The target is a HEPN domain-containing protein from Pseudomonadota.

Target sequence: MYEKGRSFVMAGGLVKAYEGHRFVYLHLLCQGLECIGKALLLAHDYGKYEPILRKDFGHDLEVLVAEVDRNAGGPFLSSQSTSELKLLNAYYKRHMLRYGDAGDFNKESLQVCADHLHSDLVNCLTELNEIFATEKGDA

Starting minibinder: SNLMVDILKMVLDHIAEEVQYIMENGDEDAEEEIEDAMDIGEAQSMYFLERLSPEEQREVLAEAKALHPNSPFIQRVIAEFESLQ

Predicted starting complex, target first:
């Protein structure tokens, strides 16, 4: 789960670095956060979360992050990243980022930003790599 | 070895698994959810595929077909890729 999330965040970084499609970039970051958030829940309490990850969270990133925050006793994301996520999640949970309606994305590209979210995800990867190192070795 | 190859393999597997899950567990919205997942996955996959060498393209698609022989998503990506050759 975590390795998949890390790879999605790195993929988003590559797309952005090569001036790739904004829609592809934003969706990859959302997938990355989803996988990382779910990995943190499973690491906290596997028996509790494994049966409910798809049913109770689906693709709603705000519900997912709220549960991560509750387990940690504090915010996972900065306030700026949380504001960005709120806008992105409105599209992500309703399949609009997944549809890839390029016309709608082009109209909203100036209003939808992920710079702080991307930075927060990248900055936390060093610590999360250490936490999940044993899972990487367990294949 | 190539980071883009590894990412593309992960994207292909992830979307194939998501589509399979919806097919097995989806409700009345399953058909729409599958189409959405495949549209997004195709866009992501084609982005990375077009940046690989022909040798890398063949390797990744052959592996994806071997891992997911009955996946409608993998079949669609292969068909789209072949249509552009």
């Amino acid at each position: 789960m975590y390795e998949k999330g890390r790879s999605f965040v790195m993929a988003g970084g590559l797309v952005k670095a090569y001036e790739g499609h904004r829609f592809v970039y934003l969706h990859l970051l959302c997938q990355g956060l989803e996988c990382i958030g779910k990995a943190l829940l499973l690491a906290h309490d596997y028996g509790k979360y494994e049966p409910i990850l798809r049913k109770d969270f689906g693709h709603d990133l705000e519900v997912l992050v709220a549960e991560v925050d509750r387990n940690a006793g504090g915010p996972f994301l900065s306030s700026q990243s949380t504001s960005e996520l709120k806008l992105l999640n409105a599209y992500y949970k309703r399949h609009m980022l997944r549809y890839g309606d390029a016309g709608d994305f082009n109209k909203e590209s100036l209003q939808v930003c992920a710079d702080h979210l991307h930075s927060d995800l990248v900055n936390c990867l060093t610590e999360l790599n250490e936490i999940f190192a044993t899972e990487k070795g367990d294949a | 070895s190539n980071l883009m190859v590894d990412i593309l393999k992960m994207v292909l597997d992830h979307i194939a698994e998501e589509v399979q899950y919806i097919m097995e567990n989806g409700d009345e919205d399953a058909e729409e959810e599958i189409e959405d997942a495949m549209d997004i996955g195709e866009a992501q996959s084609m982005y990375f595929l077009e940046r690989l060498s022909p040798e890398e393209q063949r390797e990744v698609l052959a592996e994806a077909k071997a891992l997911h022989p009955n996946s409608p998503f993998i079949q669609r990506v292969i068909a789209e890729f072949e249509s552009l050759q």

All structures and binding changes here are computed, not measured, and reflect how a prediction model rates each variant's interface.

The starting design serves as the template until a variant outranks it. The first replacement is M10→E in the binder's first helix, where methionine rests against target K4, S7 and F8. This variant is predicted to bind worse. Its placement on the target is uncertain, but burying a charge beside F8 probably costs more than pairing with K4 could repay.

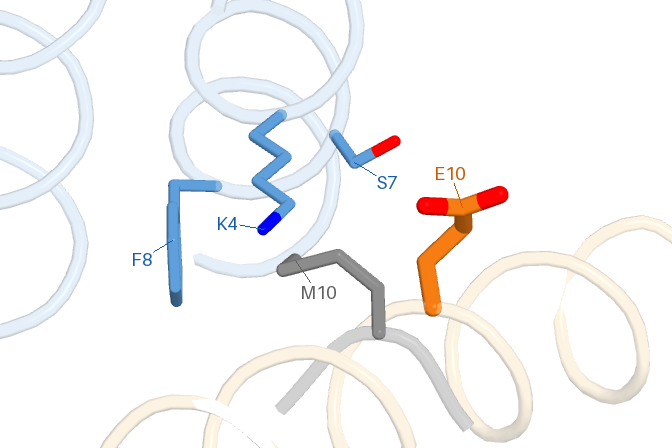
M10→E beside target K4, S7 and F8, with the old side chain gray, the new one orange and target residues blue. Dashes in these pictures mark polar contacts in a single prediction; the description keeps to bonds found in a majority of the models.

On the second helix, F48→M swaps a ring that contacts target A11 and L28 for a flexible chain. The replacement is expected to reduce affinity. No reliable pose emerges, though methionine may fill this nonpolar patch less snugly than phenylalanine.

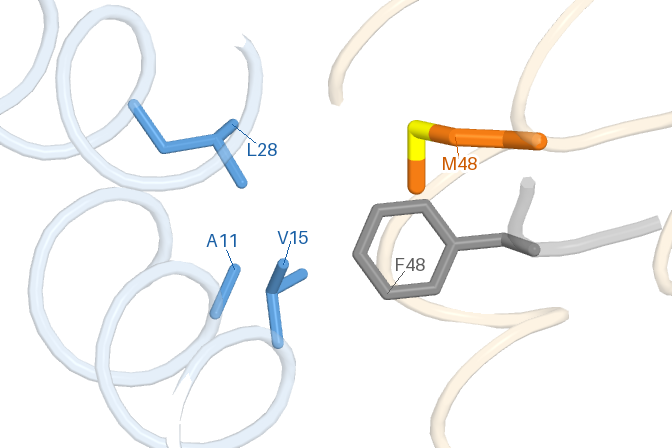
F48→M with target A11, V15 and L28.

M4→L changes a first-helix residue that leans on target Y18. Predicted binding is about the same, and the template keeps methionine. Leucine's contacts cannot be assigned, but its similar size and greasiness may make it an adequate substitute.

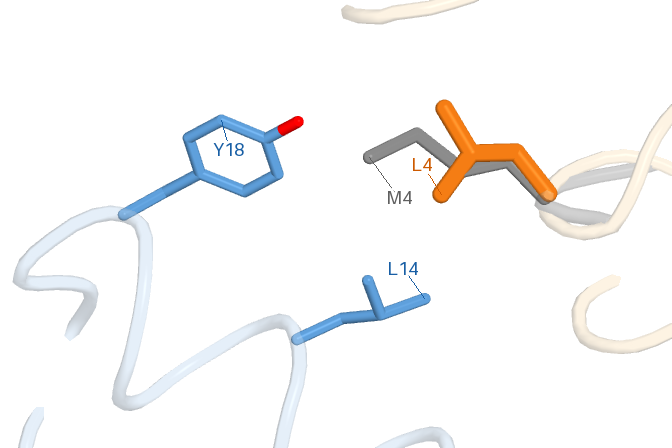
M4→L near target L14 and Y18.

The next variant combines E17→I and I40→F, one on each helix. Binder E17 forms a salt bridge with target K4, while I40 lies against target H27. Together they are expected to reduce affinity. Without a dependable pose, the cause could be the missing charge pair, crowding by the larger ring, or both.

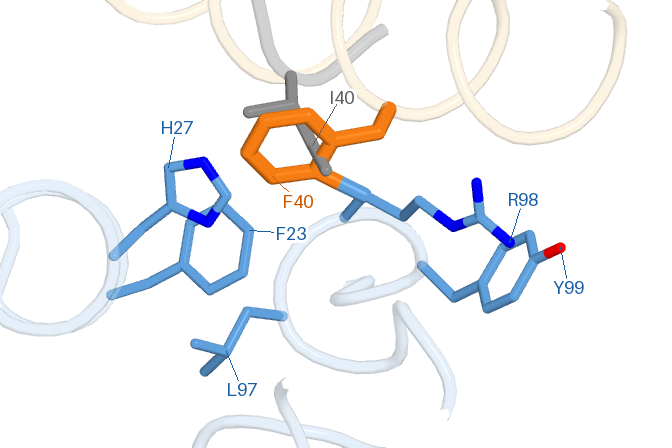
I40→F among target F23, H27, L97, R98 and Y99.

E32→R reverses the charge of a second-helix residue that only grazes target Y99. Expected affinity hardly moves, so the template stands. Arginine's contacts are unresolved, but the position may be too peripheral for its charge to matter.

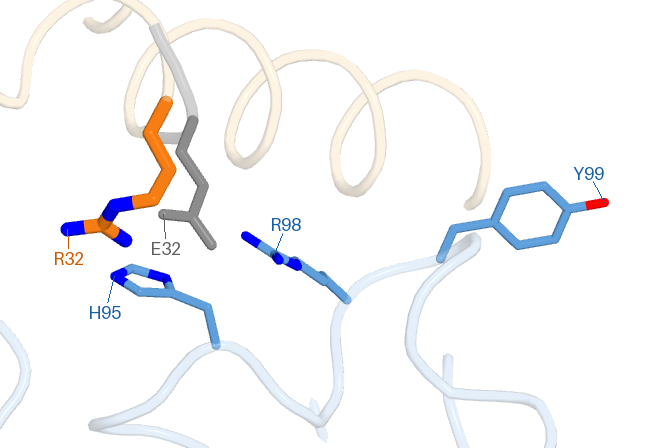
E32→R alongside target H95, R98 and Y99.

Farther along that helix, Y47→R puts a long, positive side chain where tyrosine meets target V15. The result is predicted to bind worse. The model cannot place this variant with confidence; a likely reason for the loss is that valine's hydrocarbon surface suits a ring better than a charge.

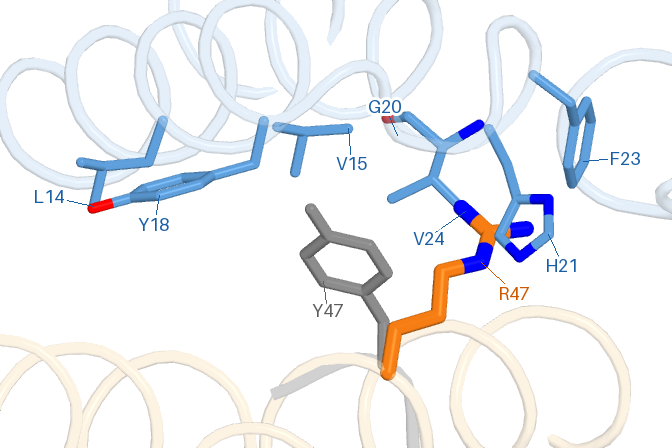
Y47→R laid onto the template's pose, near target L14, V15, Y18 and G20.

I40→V trims one carbon from the binder side chain that sits against target H27. Predicted binding is essentially unchanged, and isoleucine stays. Valine still reaches H27 and also touches target M96, suggesting that a smaller branched residue can do much the same job.

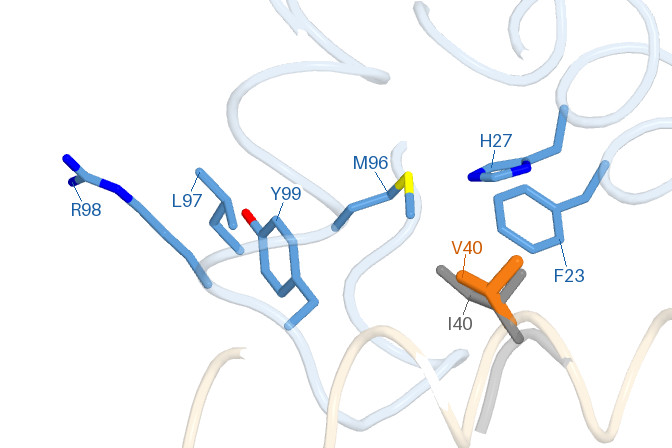
I40→V with target H27, M96 and their neighbors.

Back on the first helix, H14→E replaces a histidine nestled against target K4 and F8. Affinity is expected to fall. The new contacts are uncertain, but as at binder position 10, a nearby lysine may not compensate for setting a carboxylate against an aromatic ring.

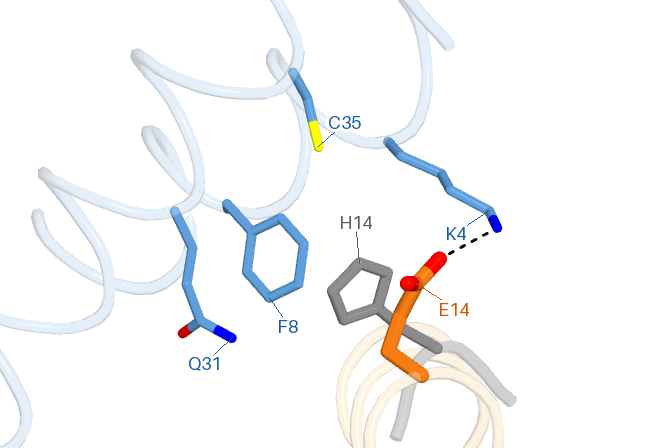
H14→E near target K4, F8, Q31 and C35.

F48→Y adds a hydroxyl to the binder ring that contacts target A11 and L28. This variant is predicted to bind worse. It yields no trustworthy pose, although the hydroxyl plausibly lacks either room or a hydrogen-bond partner on this nonpolar surface.

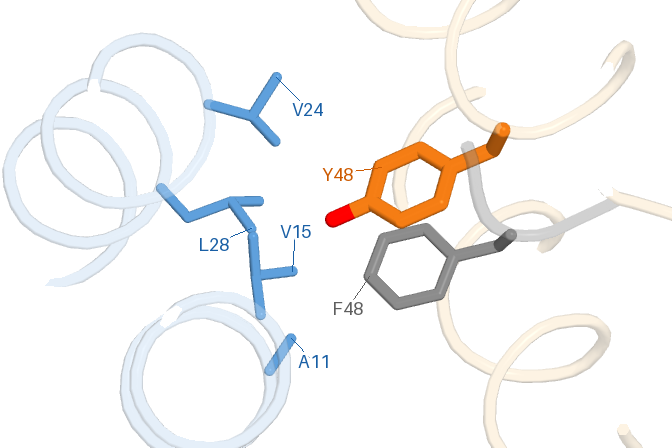
F48→Y facing target A11, V15, V24 and L28.

I7→V shortens the first-helix residue lying over target A11. The replacement is expected to leave affinity about where it was, and is not carried forward. Valine's position is too uncertain for contacts to explain the tolerance.

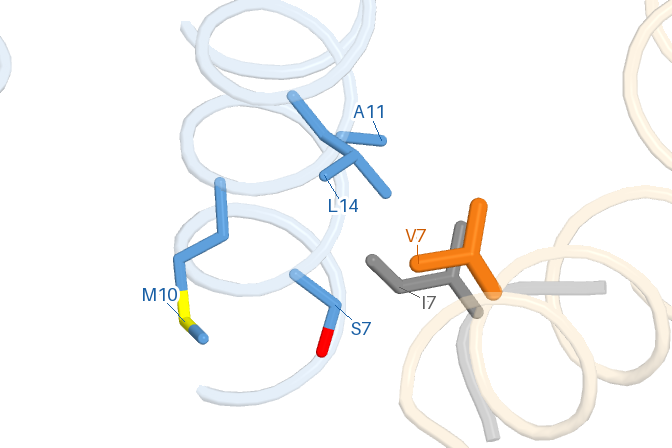
I7→V beside target S7, M10, A11 and L14.

M10→W brings a bulky double ring to the spot where the binder's methionine meets target K4, S7 and F8. Weaker binding is predicted, with no well-defined pose. Taken with the glutamate result, this suggests that the site prefers a side chain that is both nonpolar and slender.

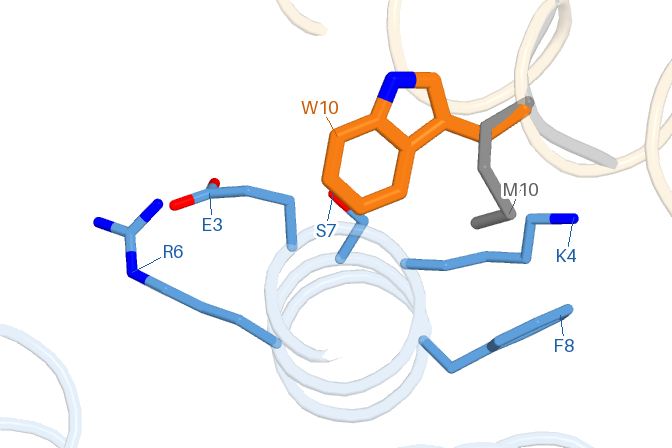
M10→W overlaid on the template's pose, near target K4, S7 and F8.

D36→G removes a second-helix side chain that presses against target H95 and Y99. This variant is predicted to bind far better and becomes the template. Glycine only brushes target H95 and R98, while binder E18 gains a contact with H95. Glycine usually destabilizes helices, so the gain suggests that aspartate was in the way, through its bulk or the cost of stripping water from its charge.

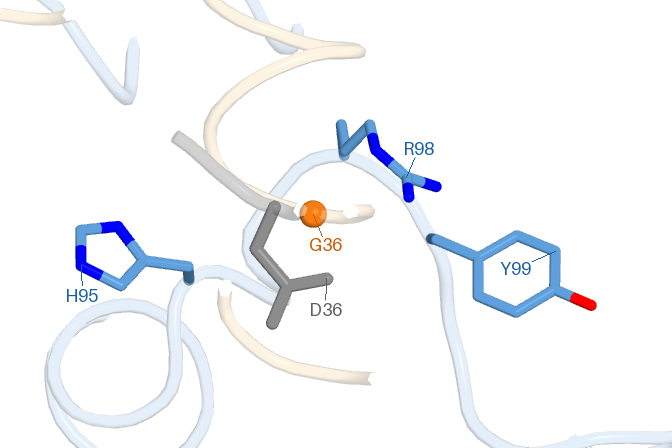
D36→G next to target H95, R98 and Y99.

In the new template, first-helix E18 hydrogen-bonds to target H59 and lies against both H59 and H95. The replacement E18→H is expected to reduce affinity sharply. No convincing pose is found, but histidine probably lacks the reach and negative charge that suit glutamate to these target histidines.

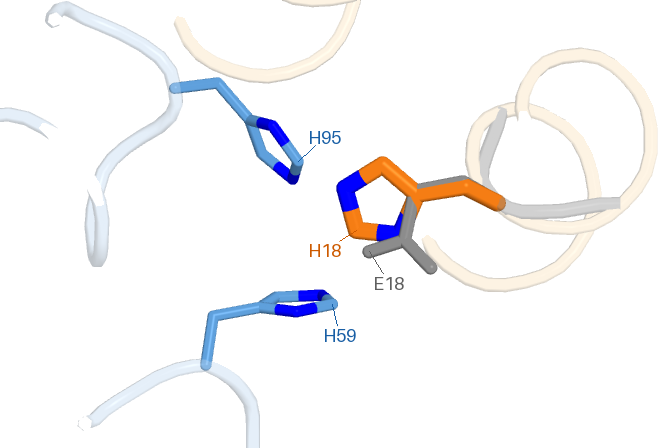
E18→H superimposed on the template's pose, with target H59 and H95.

V11→I and E33→N come as a pair. On the first helix, V11 just skims target F8; on the second, E33 rests on target H95. The variant is predicted to bind better, and both replacements enter the template. Isoleucine lightly touches target F8 and L28, asparagine keeps the H95 contact, and binder I40 loses touch with target R98. Extra nonpolar bulk or the removal of a charge might help, but the contacts give no clear explanation, and neither replacement can be credited alone.

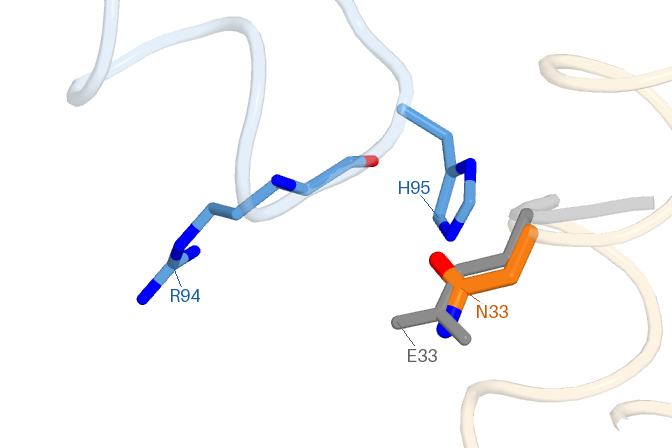
E33→N beside target R94 and H95.

F48→L exchanges the binder ring, now seated on target A11 and V15, for a smaller branched side chain. Predicted binding is much worse. Leucine makes no consistent contact with the target. Binder M4, I7 and Y47 pick up target Y18, M10 and G20 respectively, but binder H14 loses its hydrogen bond and packing with target K4, and N33 leaves target H95. The phenylalanine ring appears to help seat the whole binder.

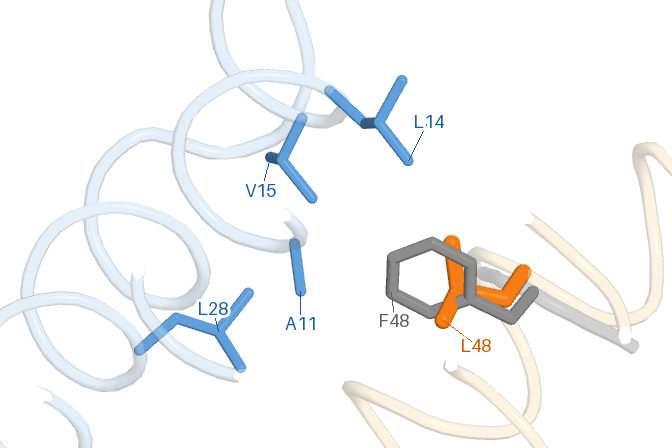
F48→L with target A11, L14, V15 and L28.

Y47→F strips the hydroxyl from the neighboring binder ring, which touches target V15. The replacement is expected to enhance affinity and is kept. Phenylalanine contacts target L14, V15, Y18 and G20, while binder M4 and R51 gain contacts with Y18 and binder I40 regains target R98. With no polar tip to accommodate, the ring can probably settle closer against this largely nonpolar patch, which also fits arginine's poor showing.

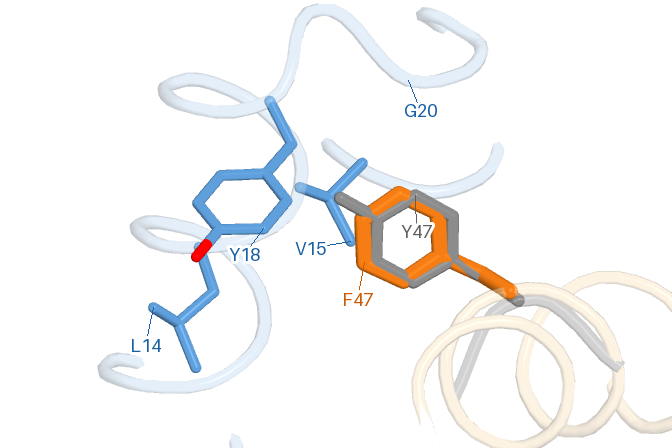
Y47→F among target L14, V15, Y18 and G20.

The best design overall carries V11→I, E33→N, D36→G and Y47→F, and is predicted to bind far better than the start, with a confidently modelled interface.

Its sequence: SNLMVDILKMILDHIAEEVQYIMENGDEDAEENIEGAMDIGEAQSMFFLERLSPEEQREVLAEAKALHPNSPFIQRVIAEFESLQ

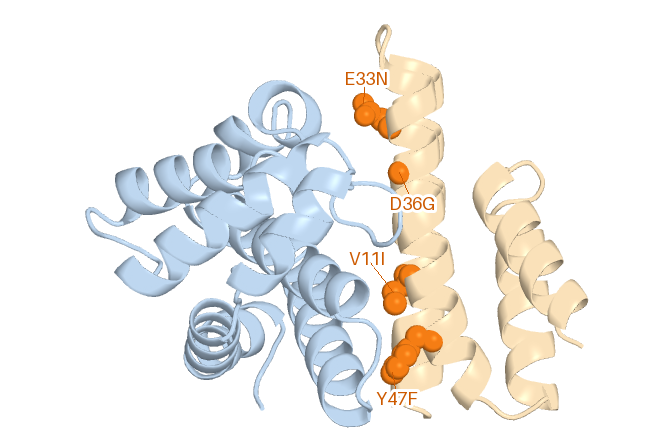
The final complex, with the target pale blue, the binder pale orange and side chains that differ from the start as orange spheres.

Against this target, the predictions favor plain aromatic rings at binder positions 47 and 48, covering the patch around target A11, L14 and V15. Phenylalanine outranks tyrosine at both, and also beats arginine at 47 and methionine or leucine at 48. Near target K4 and F8, they favor a slender methionine at binder position 10 and histidine at 14. Glutamate at either, or tryptophan at 10, is best avoided. Positions 4, 7 and 40 are more forgiving, each accepting a similar aliphatic residue.

Among the polar contacts, the predictions favor keeping binder E18, which in the final model forms a salt bridge with target R54 and a hydrogen bond to H59. Binder Q44 hydrogen-bonds to target H27 and Q31, and binder D39 pairs with target R98, though no variant tests these two. I11 and N33 are supported only as a pair. At binder position 36, facing the target loop around H95, the largest predicted gain comes from dropping the aspartate and leaving no side chain at all.